Side-chain changes in an antibody Fv designed against a biotin carboxyl carrier protein

The target is the biotin carboxyl carrier protein subunit of acetyl-CoA carboxylase from Bacteroidota.

Target sequence: MDQLIKAMGYADKKIQAFKELKAPMPGLILEIQVSEGQDIEEGDTLLILEAMKMENVIKAPGSGKVKRILLEKGAKVDKNEVIIEMA

Starting Fv, numbered sequentially along each chain: VH: EVQLVESGGGLVQPGGSLRLSCAASGFTLSKYYMHWVRQAPGKGLEWVAKIDRGGTKTYYADSVKGRFTISADTSKNTAYLQMNSLRAEDTAVYYCSRYDPRGIPVGLDYWGQGTLVTVSS VL: DIQMTQSPSSLSASVGDRVTITCRASQDIDDDLAWYQQKPGKAPKLLIYSADNLQSGVPSRFSGSRSGTDFTLTISSLQPEDFATYYCQQDNAGPPWTFGQGTKVEIK

This is the structural model for those sequences.
């Protein structure tokens, strides 16, 4: 029962994760690879973030549509700063 | 005082080109998304184009894709709309406006006075 | 594309009347709707953002509300300076960010 509920909750978690993409760590946005209105699938690259002198590829945790892109290439971000809003 | 001033409108023949300017004062243009919205005589408002902060992503209405290009020059605090292959249905007053996706209000809070573009033989 | 259907297209009203204008979205747009006022020969002016938030400097007789995909602009007591054309615009999820056709409010 609990594992089935958790499996069903996985879809709900993916829907909630599409509300906002937050920076997982402080860094510099090197590239944003999506546009407003673009349909996204799990695993699609959303952006590249430079942190600790390494490029970190940030991928979509699920499906959705990009609503707003709040920050641009060259922006410095703090951990948990919202970069992309999902529809 | 926030101000937007459009210029560059005029009379042009079909197939011709014009470049519109939107000079901003009282705010830093590169901190805002900039929009162009047009209004044909006696008609409603139609969204035309949007450019993000920093000028790296641009968006267009289907009716103008491939013909119009939005751009910005942050050193001049000015946005532009290059209009090529103009058609009679492009005849309108063109407004520029600003938008801050993170701000309050989340809307087109300041508009220029508009510049008239007439496309006619 | 998201269609925004305004009603009525025009109305006549007297000073002091309560005026209601409706804008319907063709799909769910959350609260991503703004209302603009435009007077002849002038640029539009933002009145309401995010469906029901009053823009700074706008009189409190203006209000907005949402029920599902139906959005309403209300003027509680119409004033002489409120005779204008009103537009809604959605700014949900990507282009195009469409306007309604407009509602002209005229003096009776």

All structures are computer models, and all binding effects are predicted from them rather than measured.

The first candidate carries light-chain W97->Y, in CDR-L3, where the tryptophan packs against target E36. In silico, this change should leave affinity about the same. The tyrosine hydrogen-bonds to E36 and light-chain P95 now packs against that glutamate, apparently an even trade. The starting design is kept.

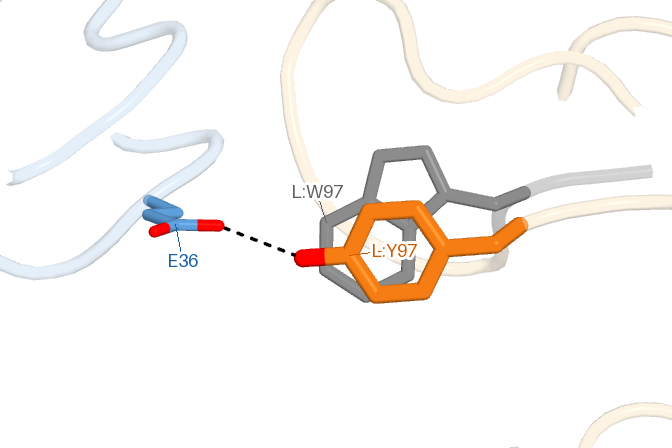
Light-chain W97->Y beside target E36, with the old side chain gray, the new one orange and target residues blue. Throughout, dashed lines are the polar contacts of just the one model drawn; the text follows the consensus of the predictions, so the two can differ.

Heavy-chain K57->A shortens a CDR-H2 lysine that hydrogen-bonds to the backbone of target I32 and V34 and packs on I32. This binder is predicted to engage the target less tightly than the starting design. No reliable pose emerges, probably because alanine has neither the reach nor the amine to hold those backbone groups.

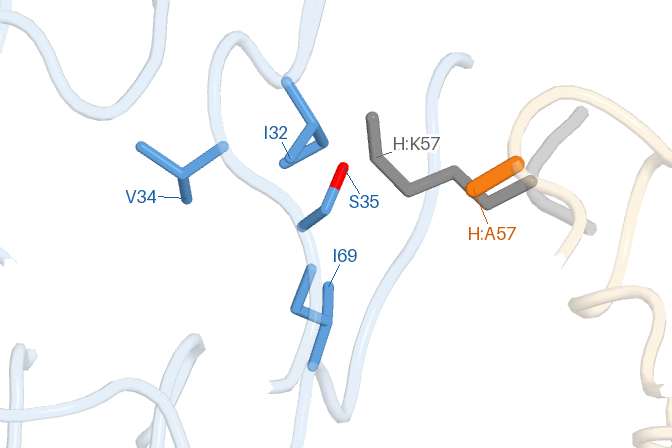
Heavy-chain K57->A with target I32, V34, S35 and I69.

Heavy-chain P101->Y replaces a CDR-H3 proline lying against target R68 and L70. The result is a comparable predicted hit, and the proline stays. Tyrosine keeps the packing and adds a hydrogen bond to target E85, but heavy-chain R102 loses its contact with target L70 and its salt bridge to E81, which may cancel the gain.

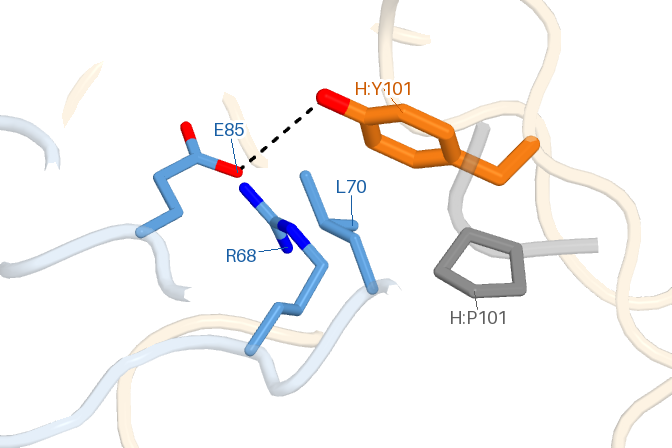
Heavy-chain P101->Y with target R68, L70 and E85.

Heavy-chain Y33->R/K57->A/P101->G/R102->P combines the K57 change with others at Y33, which hydrogen-bonds to the target I69 backbone, P101, which packs on target R68 and L70, and R102, which meets target L70 and E81. In silico, the set should lower affinity sharply. The pose is uncertain. K57->A is unfavorable alone, but the share of the other changes is unknown.

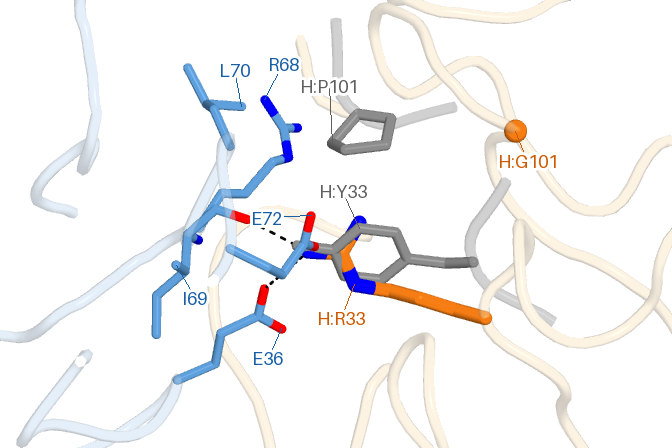
Heavy-chain Y33->R/P101->G with target E36, R68, I69, L70 and E72.

Heavy-chain R53->F replaces a CDR-H2 arginine that hydrogen-bonds to the target L70 backbone and both packs and forms a salt bridge with target E72. The binder bearing it is predicted to engage the target more tightly, and becomes the best design so far. The ring lies across target I69, L70, L71 and E72. Covering this largely hydrophobic stretch seems worth more than the salt bridge, since surface charges are already well solvated by water.

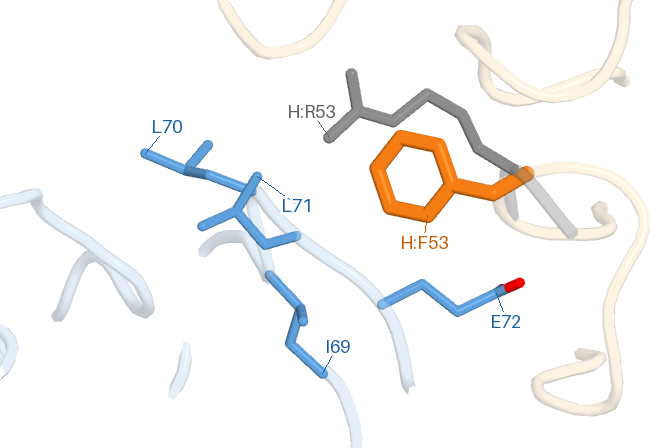
Heavy-chain R53->F with target I69, L70, L71 and E72.

Light-chain N92->Y alters a CDR-L3 asparagine with no lasting target contact. This candidate is a stronger predicted hit, and the change is carried forward. Tyrosine packs on target K67 and A87, and light-chain D91 gains a backbone hydrogen bond to target R68. The larger side chain probably helps by reaching surface that asparagine leaves unused.

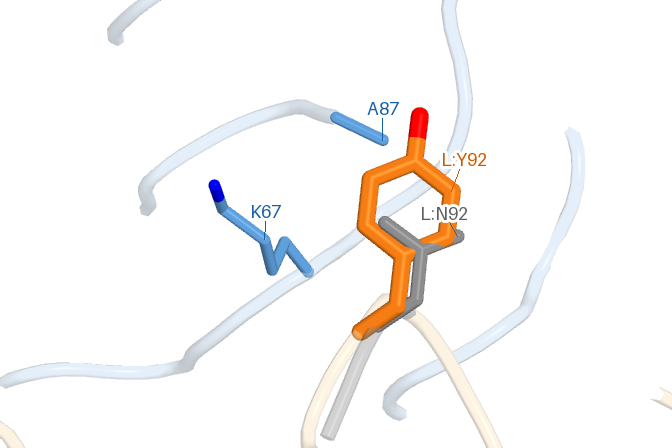
Light-chain N92->Y with target K67 and A87.

Heavy-chain Y99->F removes the hydroxyl from a CDR-H3 tyrosine that hydrogen-bonds to target R68. In silico, affinity should barely move, so the change is not adopted here. Phenylalanine packs on R68, while the backbone hydrogen bond from light-chain D91 is lost. The ring appears sufficient without its hydroxyl.

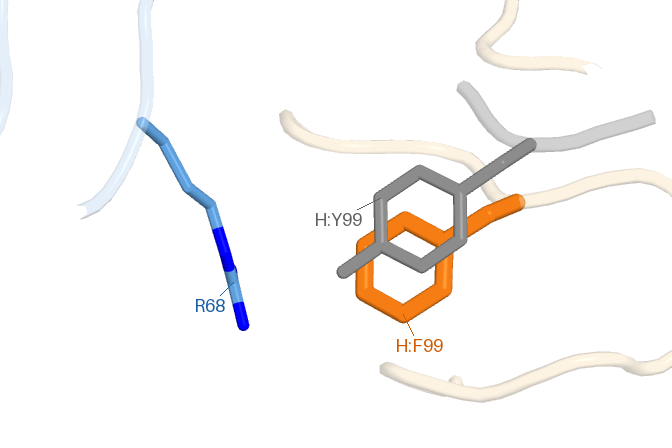
Heavy-chain Y99->F beside target R68.

The next candidate is heavy-chain Y33->F/D52->Y/F53->L/P101->F. Beforehand, Y33 hydrogen-bonds to target E36 and the I69 backbone, D52 sits near the like-charged target E36, F53 covers target I69 to E72, and P101 grazes target R68 to L70. This binder is predicted to engage far less tightly than the best design so far, and finds no dependable pose. Losing the Y33 hydroxyl and the F53 ring could outweigh any relief of charge repulsion, though the causes cannot be separated.

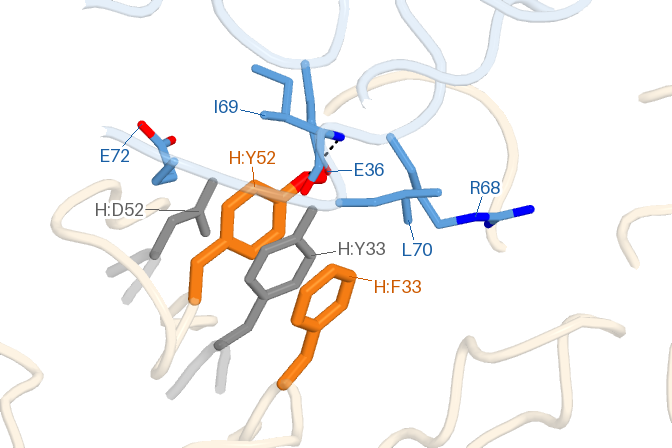
Heavy-chain Y33->F/D52->Y with target E36, R68, I69, L70 and E72.

Heavy-chain S30->N/F53->W/P101->L comes with light-chain P95->H. F53 rests on target I69 to E72, whereas S30 only brushes target E72, P101 target R68 to L70, and P95 target E36. The combination is a much weaker predicted hit. Its placement is unresolved, so contacts offer no explanation.

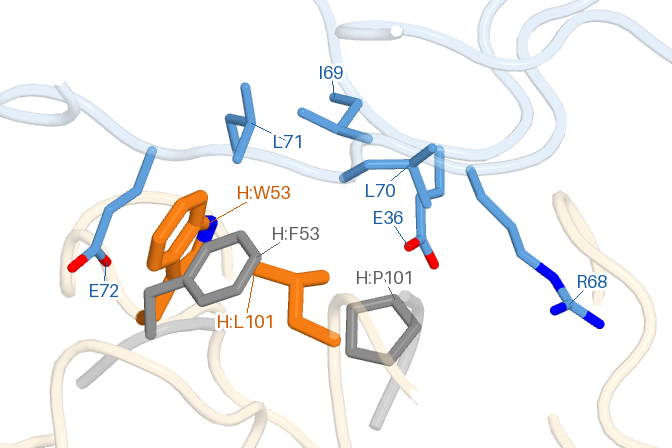
Heavy-chain F53->W/P101->L with target E36, R68, I69, L70, L71 and E72.

Heavy-chain F53->W alone enlarges the ring covering target I69 to E72. In silico, it should lower affinity greatly. Tryptophan keeps L70, L71 and E72 but loses I69, while heavy-chain Y33 and K57 stop packing on target E36 and I32, respectively. The indole is probably too bulky to seat without disturbing its neighbors, and could by itself account for the previous candidate's decline.

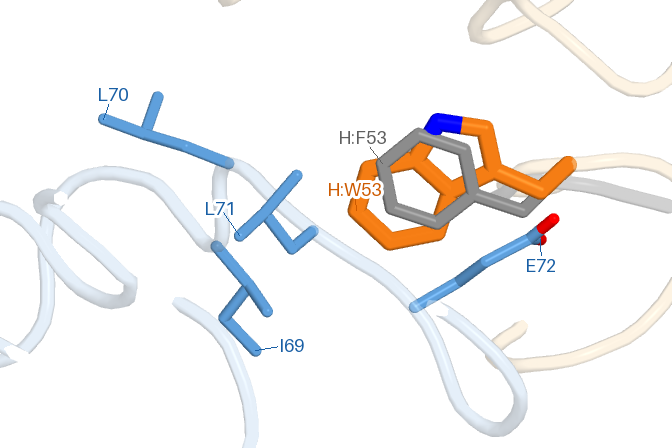
Heavy-chain F53->W with target I69, L70, L71 and E72.

Light-chain G94->F adds a ring to a CDR-L3 glycine in faint contact with target E36, G37 and V66. The binder is predicted to engage far less tightly than the best design so far, with no settled pose. There may be no room for a ring, or the loop may need the backbone angles that glycine allows.

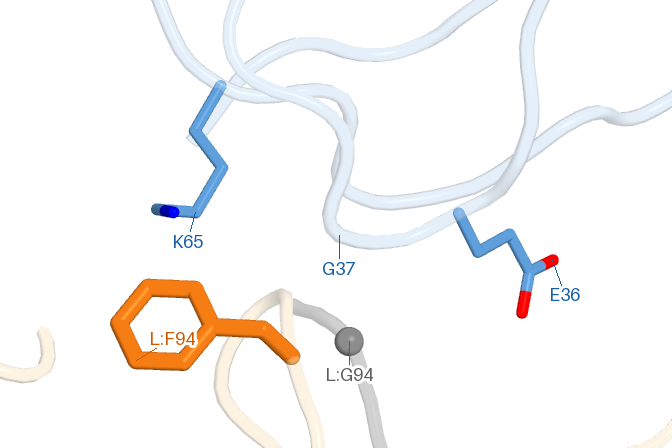
Light-chain G94->F with target E36, G37 and K65.

Heavy-chain K50->R/Y59->L is paired with light-chain D32->W/D91->G. K50 forms a salt bridge with target E36, Y59 packs on target S35 and E36, D32 forms salt bridges with target K67 and R68, and D91 makes a backbone hydrogen bond to R68. This candidate is a far weaker predicted hit and cannot be placed reliably. Disturbing the partners of both the acidic and the basic target sites is a plausible cause, but no change is isolated.

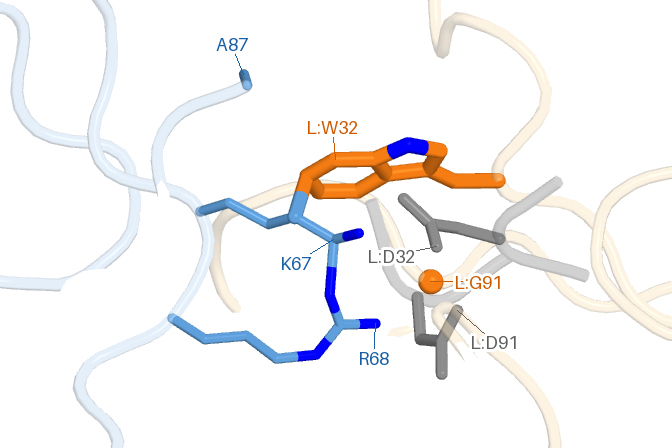
Light-chain D32->W/D91->G with target K67, R68 and A87.

Heavy-chain Y99->E puts an acid in place of the tyrosine hydrogen-bonded to target R68. In silico, this should lower affinity. A salt bridge to R68 forms, but heavy-chain Y33 loses its hold on target E36 and heavy-chain R102 its packing on target L70. Since tyrosine and phenylalanine perform alike, an aromatic ring here may support neighboring contacts in a way that charge cannot.

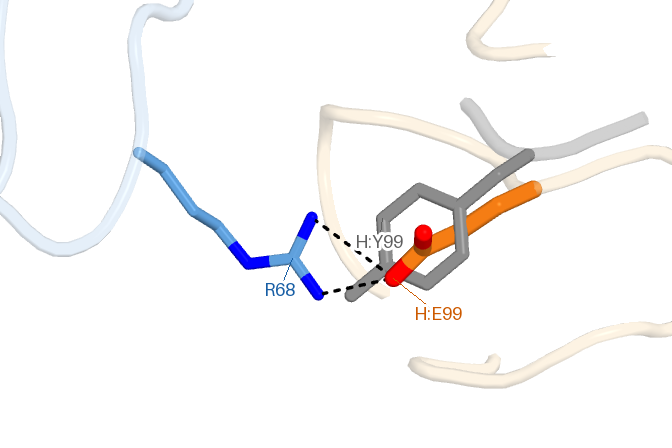
Heavy-chain Y99->E beside target R68.

Heavy-chain G54->A/Y99->F is combined with light-chain Q55->A/D91->N. G54 and Q55 make no steady target contact, while Y99 and, through a backbone bond, D91 hydrogen-bond to target R68. This binder is predicted to engage more tightly than the best design so far, and all these changes are carried forward. Heavy-chain F99 packs on R68, light-chain N91 keeps the backbone bond and adds a hydrogen bond to R68, and light-chain D32 gains packing on target K67. Neither alanine makes steady contact. Y99->F alone is neutral, and improved hydrogen bonding by N91 is a possible but unisolated cause.

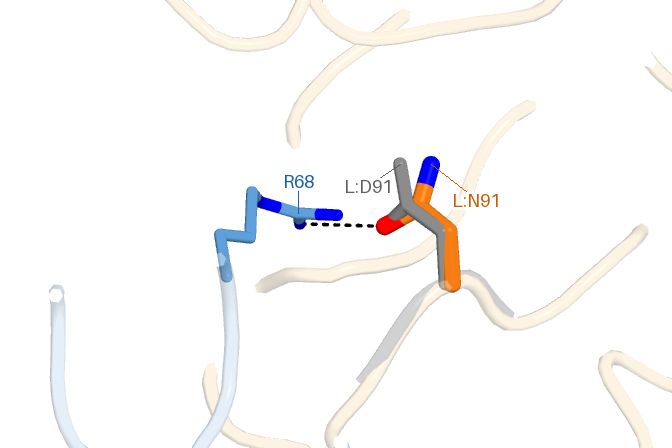
Light-chain D91->N beside target R68.

Heavy-chain Y33->K replaces the CDR-H1 tyrosine that packs on target E36 and hydrogen-bonds to it and to the target I69 backbone. It gives a comparable predicted hit and is not adopted. Lysine keeps the I69 bond and forms a salt bridge with E36, and light-chain D30 gains one with target K67. Heavy-chain F53, K57 and R102 each lose some packing, which may offset the added charge pairing.

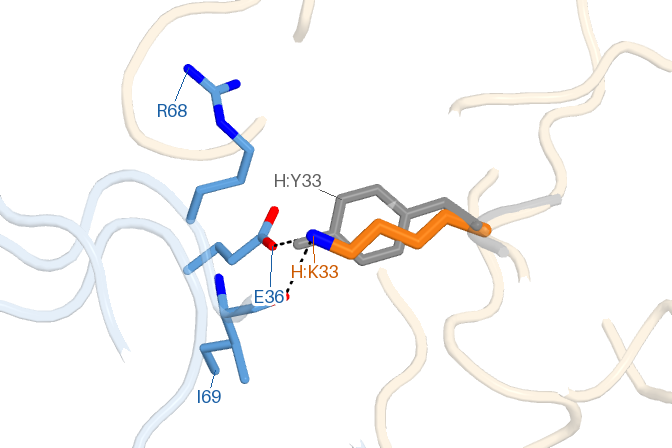
Heavy-chain Y33->K with target E36, R68 and I69.

Heavy-chain Y33->F/Y59->R/R102->K comes with light-chain Y92->R. Y33 contacts target E36 and I69, Y59 target S35 and E36, R102 target L70, L71 and E81, and Y92 target K67 and A87. In silico, the set should lower affinity steeply, and no trustworthy pose is found. Lost hydrogen bonds from heavy-chain Y33, or an arginine placed beside target K67, could contribute, but neither is tested alone.

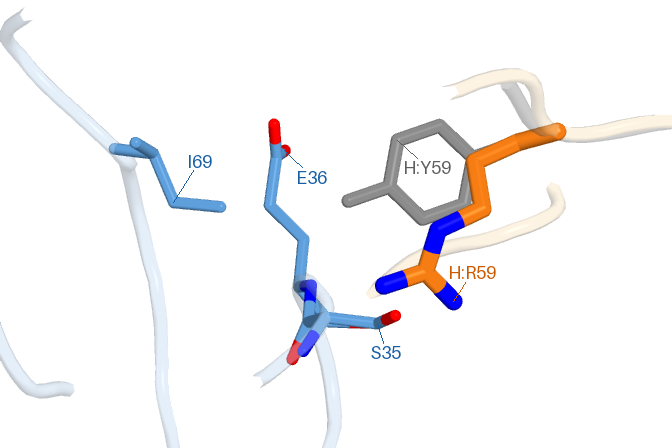
Heavy-chain Y59->R, laid onto the earlier design's pose, with target S35, E36 and I69.

The best design overall carries heavy-chain R53->F/G54->A/Y99->F and light-chain Q55->A/D91->N/N92->Y. Its interface is modelled with confidence, and it is predicted to bind far better than the starting design.

Final Fv: VH: EVQLVESGGGLVQPGGSLRLSCAASGFTLSKYYMHWVRQAPGKGLEWVAKIDFAGTKTYYADSVKGRFTISADTSKNTAYLQMNSLRAEDTAVYYCSRFDPRGIPVGLDYWGQGTLVTVSS VL: DIQMTQSPSSLSASVGDRVTITCRASQDIDDDLAWYQQKPGKAPKLLIYSADNLASGVPSRFSGSRSGTDFTLTISSLQPEDFATYYCQQNYAGPPWTFGQGTKVEIK

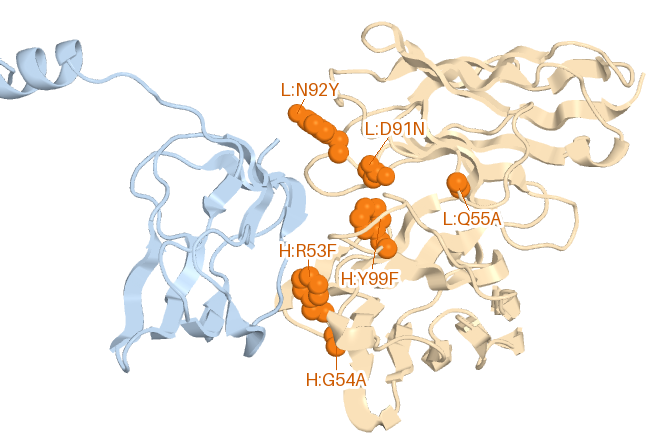
The final complex, with the target pale blue, the binder pale orange and side chains that differ from the start as orange spheres.

The predictions favor well-fitted aromatic side chains along target K67 to E72: phenylalanine at heavy-chain 53 over I69 to E72, tyrosine at light-chain 92 against K67 and A87, and either of these at heavy-chain 99 beside R68. Target K67 and R68 also pair with the acidic light-chain D32, and R68 with the polar light-chain N91. The long, basic heavy-chain K57 reaches the backbone of target I32 and V34, and heavy-chain R102 spans target L70, L71 and E81. Target E36 is held by heavy-chain K50 and Y59, an aromatic residue at light-chain 97, and a hydrogen-bond donor, tyrosine or lysine, at heavy-chain 33. The models disfavor tryptophan at heavy-chain 53, a ring in place of light-chain G94, alanine at heavy-chain 57 and glutamate at heavy-chain 99. They also caution against replacing several established contacts at once, or gaining a salt bridge at the cost of nearby packing.